Designing a minibinder against a bacterial thioredoxin-like protein

The target is a bacterial thioredoxin-like fold domain-containing protein.

Target sequence: MKIDVIGPGCPFCKILFKRVNEVVKENNMDAEVFHVTDFKLFLKYFPMTPVLIVDGEVRHRGKWLPNKKKILTLLTKA

Starting binder sequence: DEELRRVVRRAVREGIRRLARRHPENPEYASPEFTEANIEWFERFAERLRSAYSVRELEAIIRAFLA

Predicted complex (target, then binder):
Amino acid sequence: MKIDVIGPGCPFCKILFKRVNEVVKENNMDAEVFHVTDFKLFLKYFPMTPVLIVDGEVRHRGKWLPNKKKILTLLTKA
Amino acid sequence: DEELRRVVRRAVREGIRRLARRHPENPEYASPEFTEANIEWFERFAERLRSAYSVRELEAIIRAFLA
Repeated sequence: MKIDVIGPGCPFCKILFKRVNEVVKENNMDAEVFHVTDFKLFLKYFPMTPVLIVDGEVRHRGKWLPNKKKILTLLTKA
Repeated sequence: DEELRRVVRRAVREGIRRLARRHPENPEYASPEFTEANIEWFERFAERLRSAYSVRELEAIIRAFLA
């Protein structure tokens, strides 16, 4: 499972990235988590960052960050 | 640039206050530390772009980013 958090490294991105890593660790998930700060990707999704992508599918975008329970749901839904 | 810093600080404080009010599920948004971290980050962001954008344009970009 590949998980990408897209955003420019602002405090919102840091919160989401931290929550995702905690969910992955707490649930012993076989997943790789990346914080992607590429400027072209940031512009693609601006202003609705951070973005959560799971295996190439957008599962969240915007400043209304999901809590850890919601993140687990987003990571495990197909 | 004192005008830029003043405008950025105002835009960030207003944007974070609105997000905190609208999203109580994210209690971090209400903390003074989160507001100050965002002010610091957006001041650097705006300064990097100042050669390409006016103060007014940077204000609009920041307000859109926090909308």

Every structure and outcome here reflects how a computational model sees the interface, and none comes from an experiment.

The first step, p.Phe65Tyr in helix 3 of the binder, is predicted to be beneficial. The ring still lies against target Cys10, Phe42, Phe46 and Lys63, but exchanges Pro8 for Pro47 and gains a hydrogen bond to Thr49. Either new contact could account for the improvement, and this design becomes the current lead.

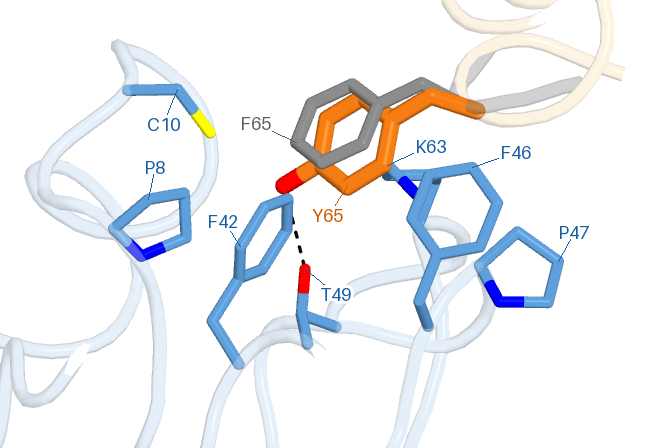
Binder p.Phe65Tyr, with the old side chain gray, the new one orange and target residues, including Phe46, Pro47 and Thr49, blue. The close-ups each come from a single predicted structure, whose polar contacts are dashed; the description keeps to bonds found in a majority of the models.

In binder helix 2, p.Phe34Met is predicted to be neutral. Methionine covers target Pro11, Phe12 and Ile15 as phenylalanine does, although binder Asn26 and Glu28 lose some packing. A flexible nonpolar chain can apparently stand in for the ring, but the current lead is unchanged.

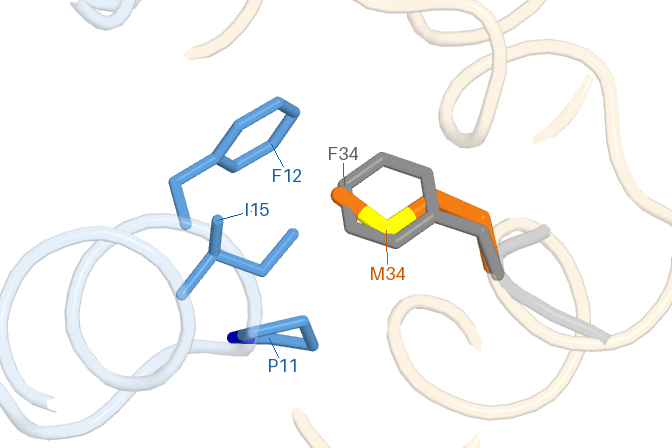
Binder p.Phe34Met beside target Pro11, Phe12 and Ile15.

At the same position, p.Phe34Tyr is predicted to be harmless. Tyrosine keeps the same partners and adds a hydrogen bond to the backbone of target Phe12, while binder Asn26 stops packing against target Leu65. The new bond may only repay the cost of taking the hydroxyl out of water. The binder keeps Phe34.

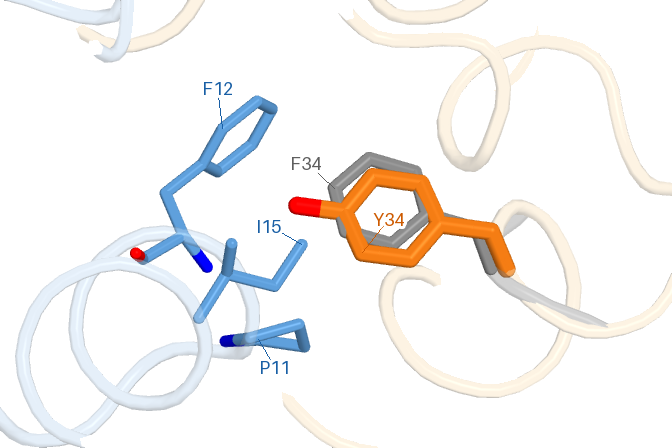
Binder p.Phe34Tyr beside target Pro11, Phe12 and Ile15.

One turn along helix 2, p.Asn38Leu is predicted to be deleterious. Asparagine rests against target Pro11, whereas leucine also reaches Phe12. Binder Asn26 loses its packing with target Leu65, but that also happens in the neutral steps, so the contacts leave this result unexplained. Asn38 stays.

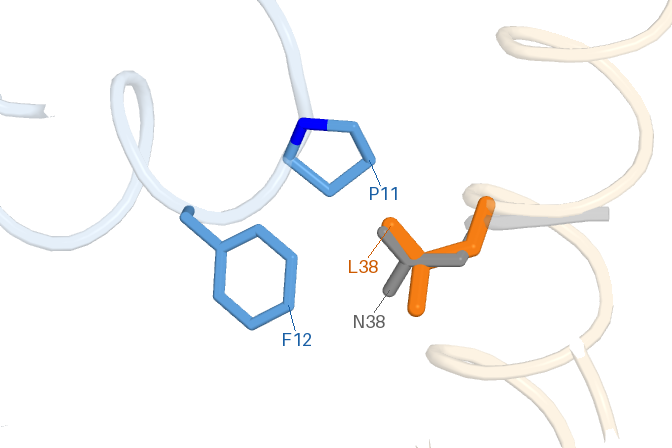
Binder p.Asn38Leu with target Pro11 and Phe12.

The combination p.Asn26Gln + p.Tyr29Phe + p.Trp41Ile is predicted to be very harmful and is set aside. In the current lead, binder loop residues Asn26 and Tyr29 supply hydrogen bonds to target Arg19 and the backbone of Leu65 and Lys63, while Trp41 in helix 2 covers target Pro8 through Pro11. The mutant cannot be placed reliably on the target, and no single mutation can be blamed.

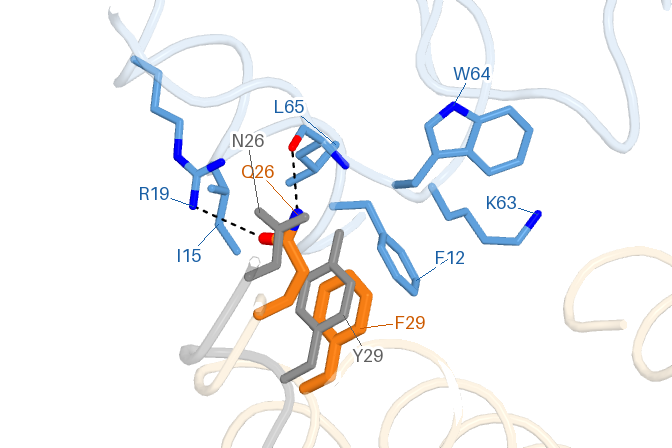
Binder p.Asn26Gln + p.Tyr29Phe near target Phe12, Arg19, Lys63 and Leu65.

Back in helix 2, p.Phe34Thr is predicted to be strongly deleterious. Threonine makes no lasting contact with the target, and binder Asn26, Glu28 and Leu66 lose packing too. Since methionine and tyrosine are tolerated, this position seems to need a side chain long and nonpolar enough to cover target Pro11, Phe12 and Ile15. Phe34 is retained.

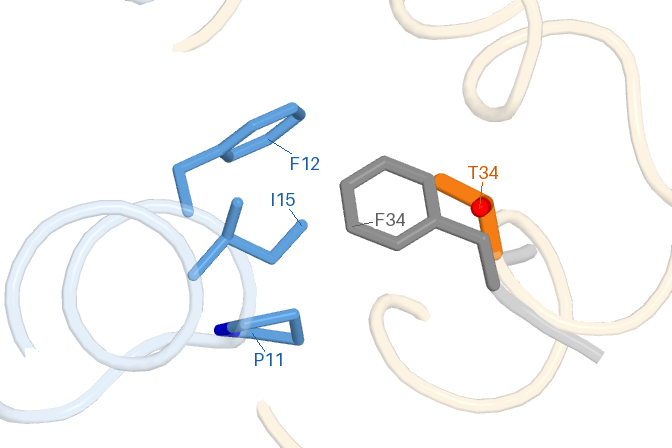
Binder p.Phe34Thr with target Pro11, Phe12 and Ile15.

Across helices 2 and 3, p.Asn38Ala + p.Trp41Ala + p.Tyr65His is predicted to be very harmful and is dropped. The alanines remove side chains that lie on the target's Pro8 to Pro11 stretch, and histidine replaces the ring facing target Phe42 and Phe46 with a smaller, more polar one. Lost packing is a plausible cause, but there is no dependable model of this complex to inspect.

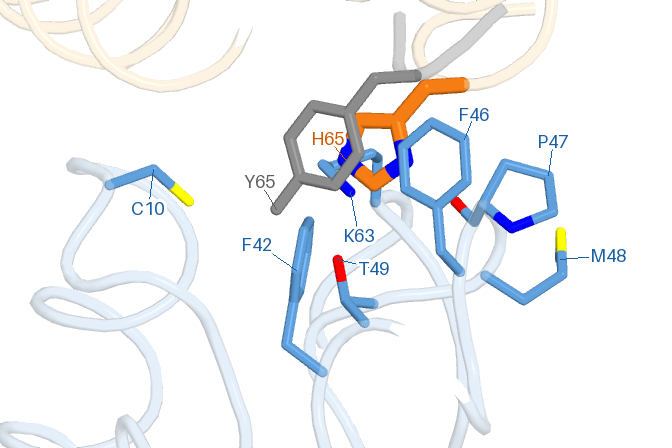
The p.Tyr65His part of the combination, with target Cys10, Phe42, Phe46 and Thr49.

The next step, p.Tyr65Arg, is predicted to be deleterious. Arginine forms hydrogen bonds to target Thr49 and the backbone of Pro47 and Thr49, yet of tyrosine's packing partners it keeps only Phe46. It also brings a positive charge close to target Lys63. Repulsion and lost nonpolar contact probably outweigh the hydrogen bonds gained here and elsewhere, and the current lead stands.

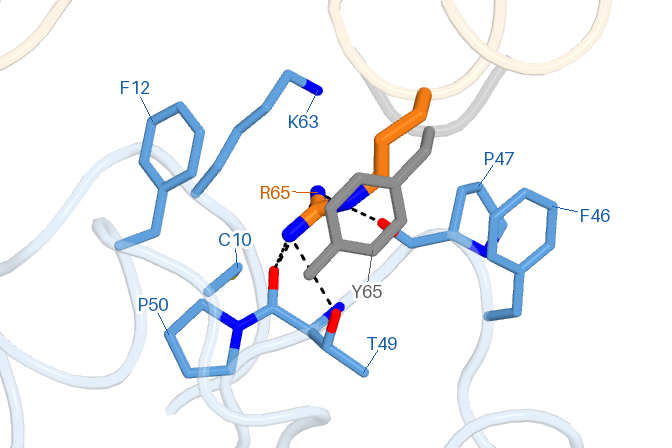
Binder p.Tyr65Arg among target Phe46, Pro47, Thr49 and Lys63.

Taken alone, p.Tyr65His is predicted to be harmful and is not adopted. Histidine still meets target Phe42, Phe46 and Lys63 but gives up Cys10, Pro47 and the hydrogen bond to Thr49, suggesting a poor match to this largely nonpolar site. The setback is smaller than with the two alanines added, so one or both of those likely did further damage.

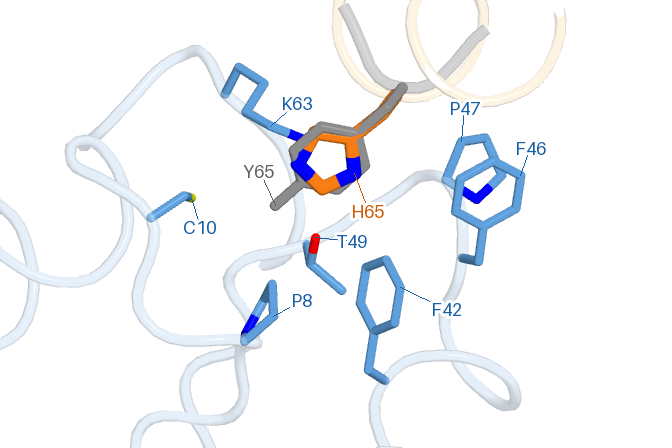
Binder p.Tyr65His among target Cys10, Phe42, Phe46, Pro47 and Thr49.

In the binder loop, p.Tyr29Trp is predicted to be deleterious. Tryptophan keeps target Phe12 and Leu65 and spreads onto Lys63 and Trp64, but tyrosine's hydrogen bond to the Lys63 backbone disappears. Binder Leu19, Asn26 and Glu28 also lose packing, as though the larger ring displaces its neighbors. Tyr29 remains.

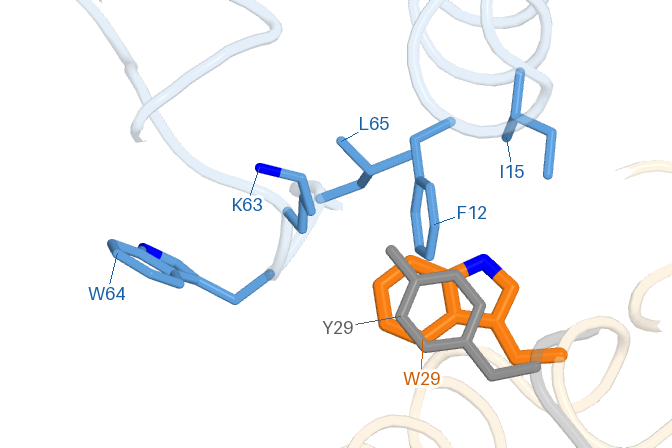
Binder p.Tyr29Trp with target Phe12, Lys63, Trp64 and Leu65.

In helix 3, p.Tyr65Leu is predicted to be helpful and is carried forward. Leucine sits against target Phe42, Phe46 and Pro47 and preserves the backbone hydrogen bond to Lys63, while giving up the Thr49 bond and packing with Cys10 and Lys63. Neither a ring nor a hydroxyl therefore seems necessary. Nonpolar fit may matter more: both tyrosine and leucine pack against target Pro47, which phenylalanine, histidine and arginine do not.

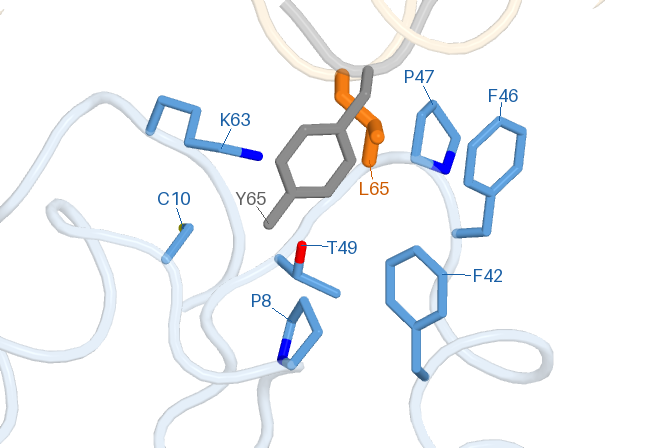
Binder p.Tyr65Leu among target Phe42, Phe46, Pro47 and Lys63.

Against this new lead, p.Phe45Leu in helix 2 is predicted to be harmful. The binder's phenylalanine touches target Phe42, whereas leucine finds no consistent partner. The shorter side chain probably cannot span the gap, and Phe45 is kept.

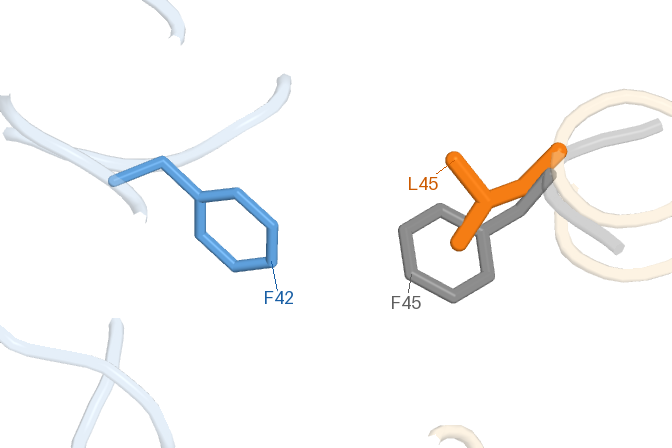
Binder p.Phe45Leu opposite target Phe42.

The helix 1 mutation p.Leu19Met is predicted to be neutral. Both side chains contact target Phe12 and Lys63, as suits their similar size and nonpolar character. An added contact between binder Leu66 and target Lys63 brings no evident advantage, so Leu19 stays.

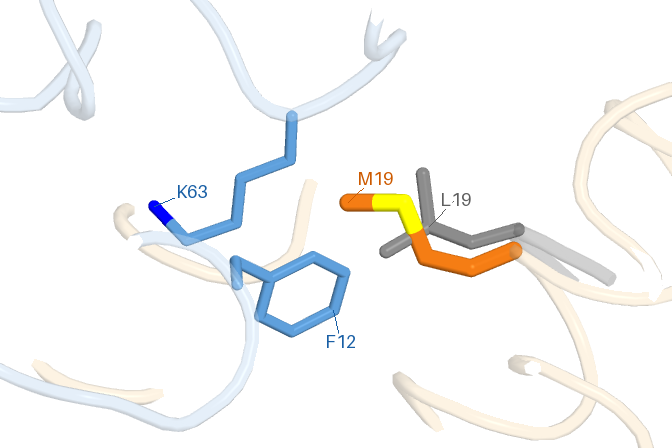
Binder p.Leu19Met beside target Phe12 and Lys63.

The loop mutation p.Tyr29Leu is predicted to be strongly deleterious and is discarded. Leucine holds on to target Phe12 but loses Leu65 and the hydrogen bond to the Lys63 backbone, and binder Glu28 slips off target Ile15. Together with the tryptophan result, this suggests that tyrosine contributes both aromatic reach and a well-placed hydroxyl.

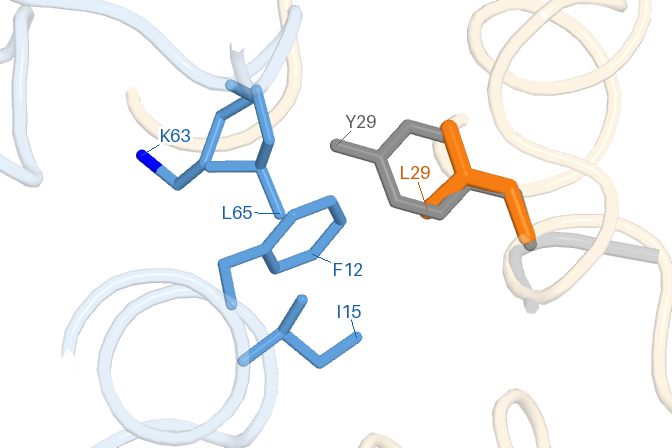
Binder p.Tyr29Leu with target Phe12, Ile15, Lys63 and Leu65.

In helix 2, p.Leu49Met is predicted to be harmless. Leucine only grazes target Phe39, and the longer methionine settles against it. This contact may be too peripheral to matter, and the current lead keeps Leu49.

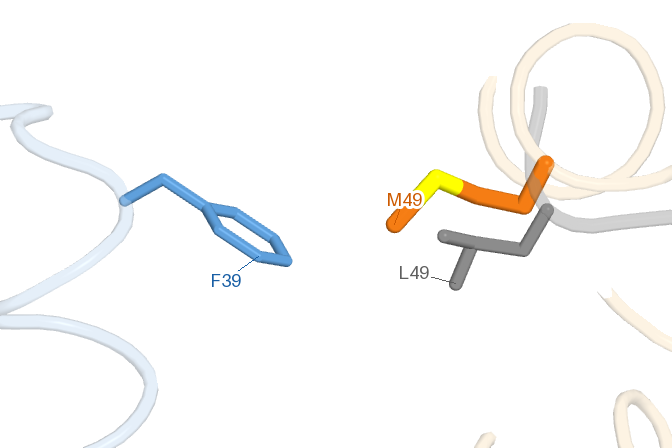
Binder p.Leu49Met next to target Phe39.

Changing the loop and helix 3 together, p.Glu28Lys + p.Tyr29Phe + p.Leu66Met is predicted to be very harmful. The charge reversal removes the salt bridge to target Arg19, and phenylalanine lacks the hydroxyl to bond with the target Lys63 backbone. Met66 still touches target Phe12, though binder Ile16 no longer does, and binder Phe42 picks up target Cys10. The lost polar links are likely causes, but their shares cannot be separated. None of these mutations is kept.

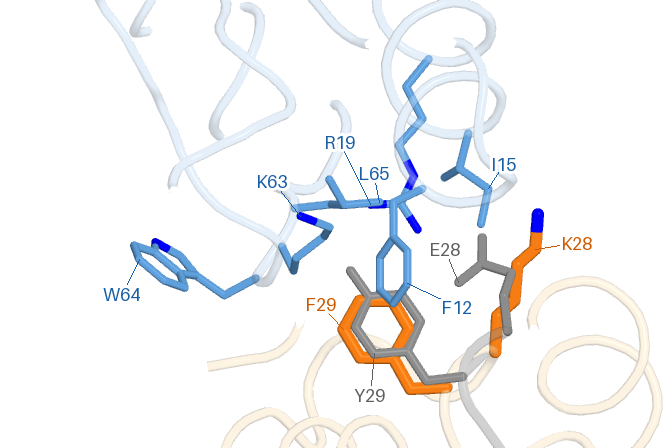
Binder p.Glu28Lys + p.Tyr29Phe near target Ile15, Arg19 and Lys63.

Also spanning the loop and helix 3, p.His23Asn + p.Glu25Gln + p.Ala64Leu is predicted to be beneficial. Asn23 lies against target Trp64 as histidine did. Gln25 gives up glutamate's hydrogen bond to Trp64 and only brushes target Arg19 and Leu65. Binder Leu64 rests on target Phe46, which alanine scarcely reached. That added nonpolar contact could explain the gain, but no mutation is tested alone. All three enter the current lead.

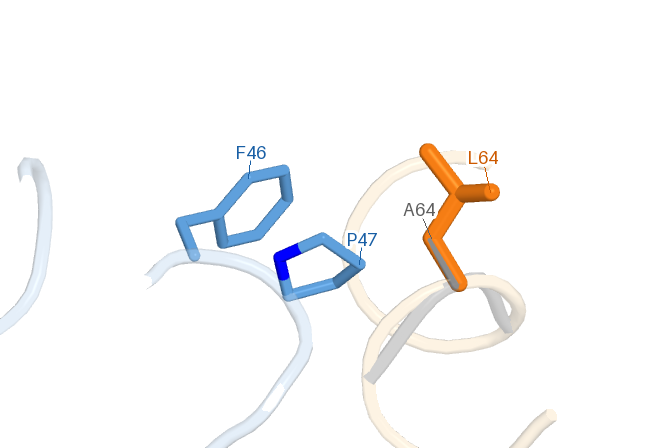
Binder p.Ala64Leu beside target Phe46 and Pro47.

Within the loop, p.Asn26Ala is predicted to be strongly deleterious. Asparagine's amide can both donate and accept hydrogen bonds, and it links target Arg19 with the backbone of target Leu65. Alanine loses both links, and binder Glu28 leaves target Ile15. A new bond from binder Tyr29 to the target Leu65 backbone apparently cannot compensate, so Asn26 stays.

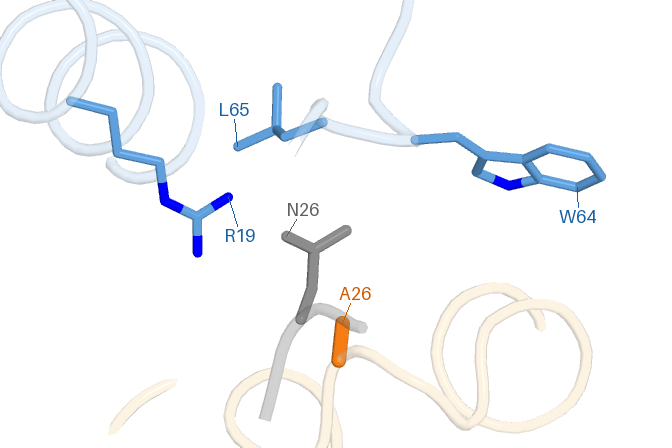
Binder p.Asn26Ala with target Arg19, Trp64 and Leu65.

Nearby, p.Asn23Tyr is predicted to be very harmful. Tyrosine and asparagine both lie against target Trp64, and binder Asn26 even gains packing with target Leu65. The contacts do not account for so large a setback. Asn23 is retained.

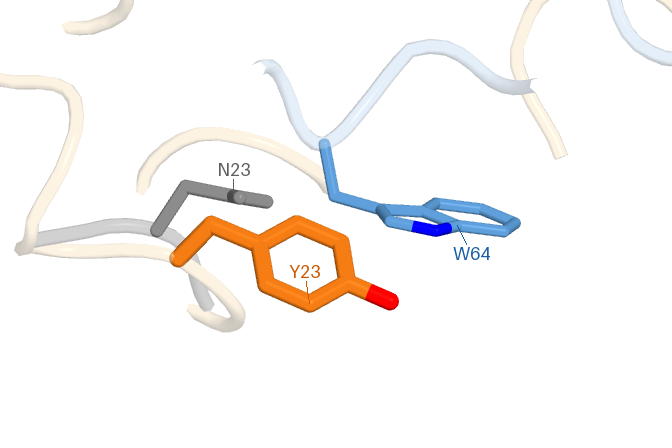
Binder p.Asn23Tyr against target Trp64.

The best design overall carries p.His23Asn + p.Glu25Gln + p.Ala64Leu + p.Phe65Leu relative to the start. It is predicted to be far better than the starting binder, and its interface is modelled with confidence.

Final binder sequence: DEELRRVVRRAVREGIRRLARRNPQNPEYASPEFTEANIEWFERFAERLRSAYSVRELEAIIRLLLA

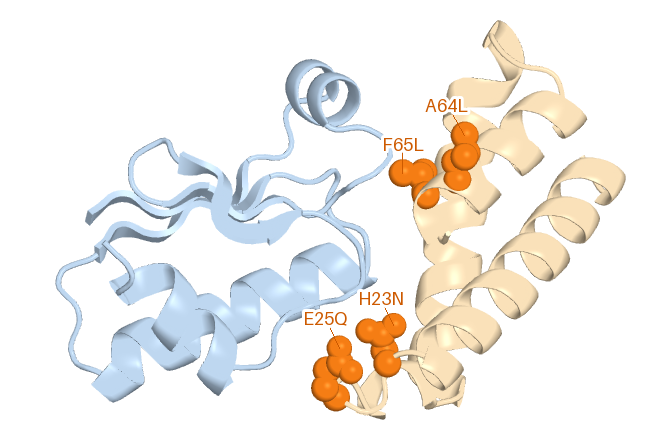
The final complex, with the target pale blue, the binder pale orange and side chains that differ from the start as orange spheres.

The predictions favor a binder that covers two nonpolar patches on this target. Around target Pro11, Phe12 and Ile15, binder position 34 needs a large, mostly nonpolar side chain such as phenylalanine, tyrosine or methionine, accompanied by Ile16, leucine or methionine at 19, Asn38, Trp41 and Leu66. Around target Phe42, Phe46 and Pro47, the preference is for leucine at binder position 65 and phenylalanine at 45, with Ile61 and Leu64 alongside.

They also favor specific polar links from the binder loop: Asn26 to target Arg19 and the Leu65 backbone, and Tyr29 to the target Lys63 backbone. The salt bridge from binder Glu28 to target Arg19 is probably worth keeping, though it is never tested alone. In the binder, the predictions argue against shortening residues 26, 34 or 45, replacing Tyr29, and placing arginine or histidine at 65, leucine at 38 or tyrosine at 23.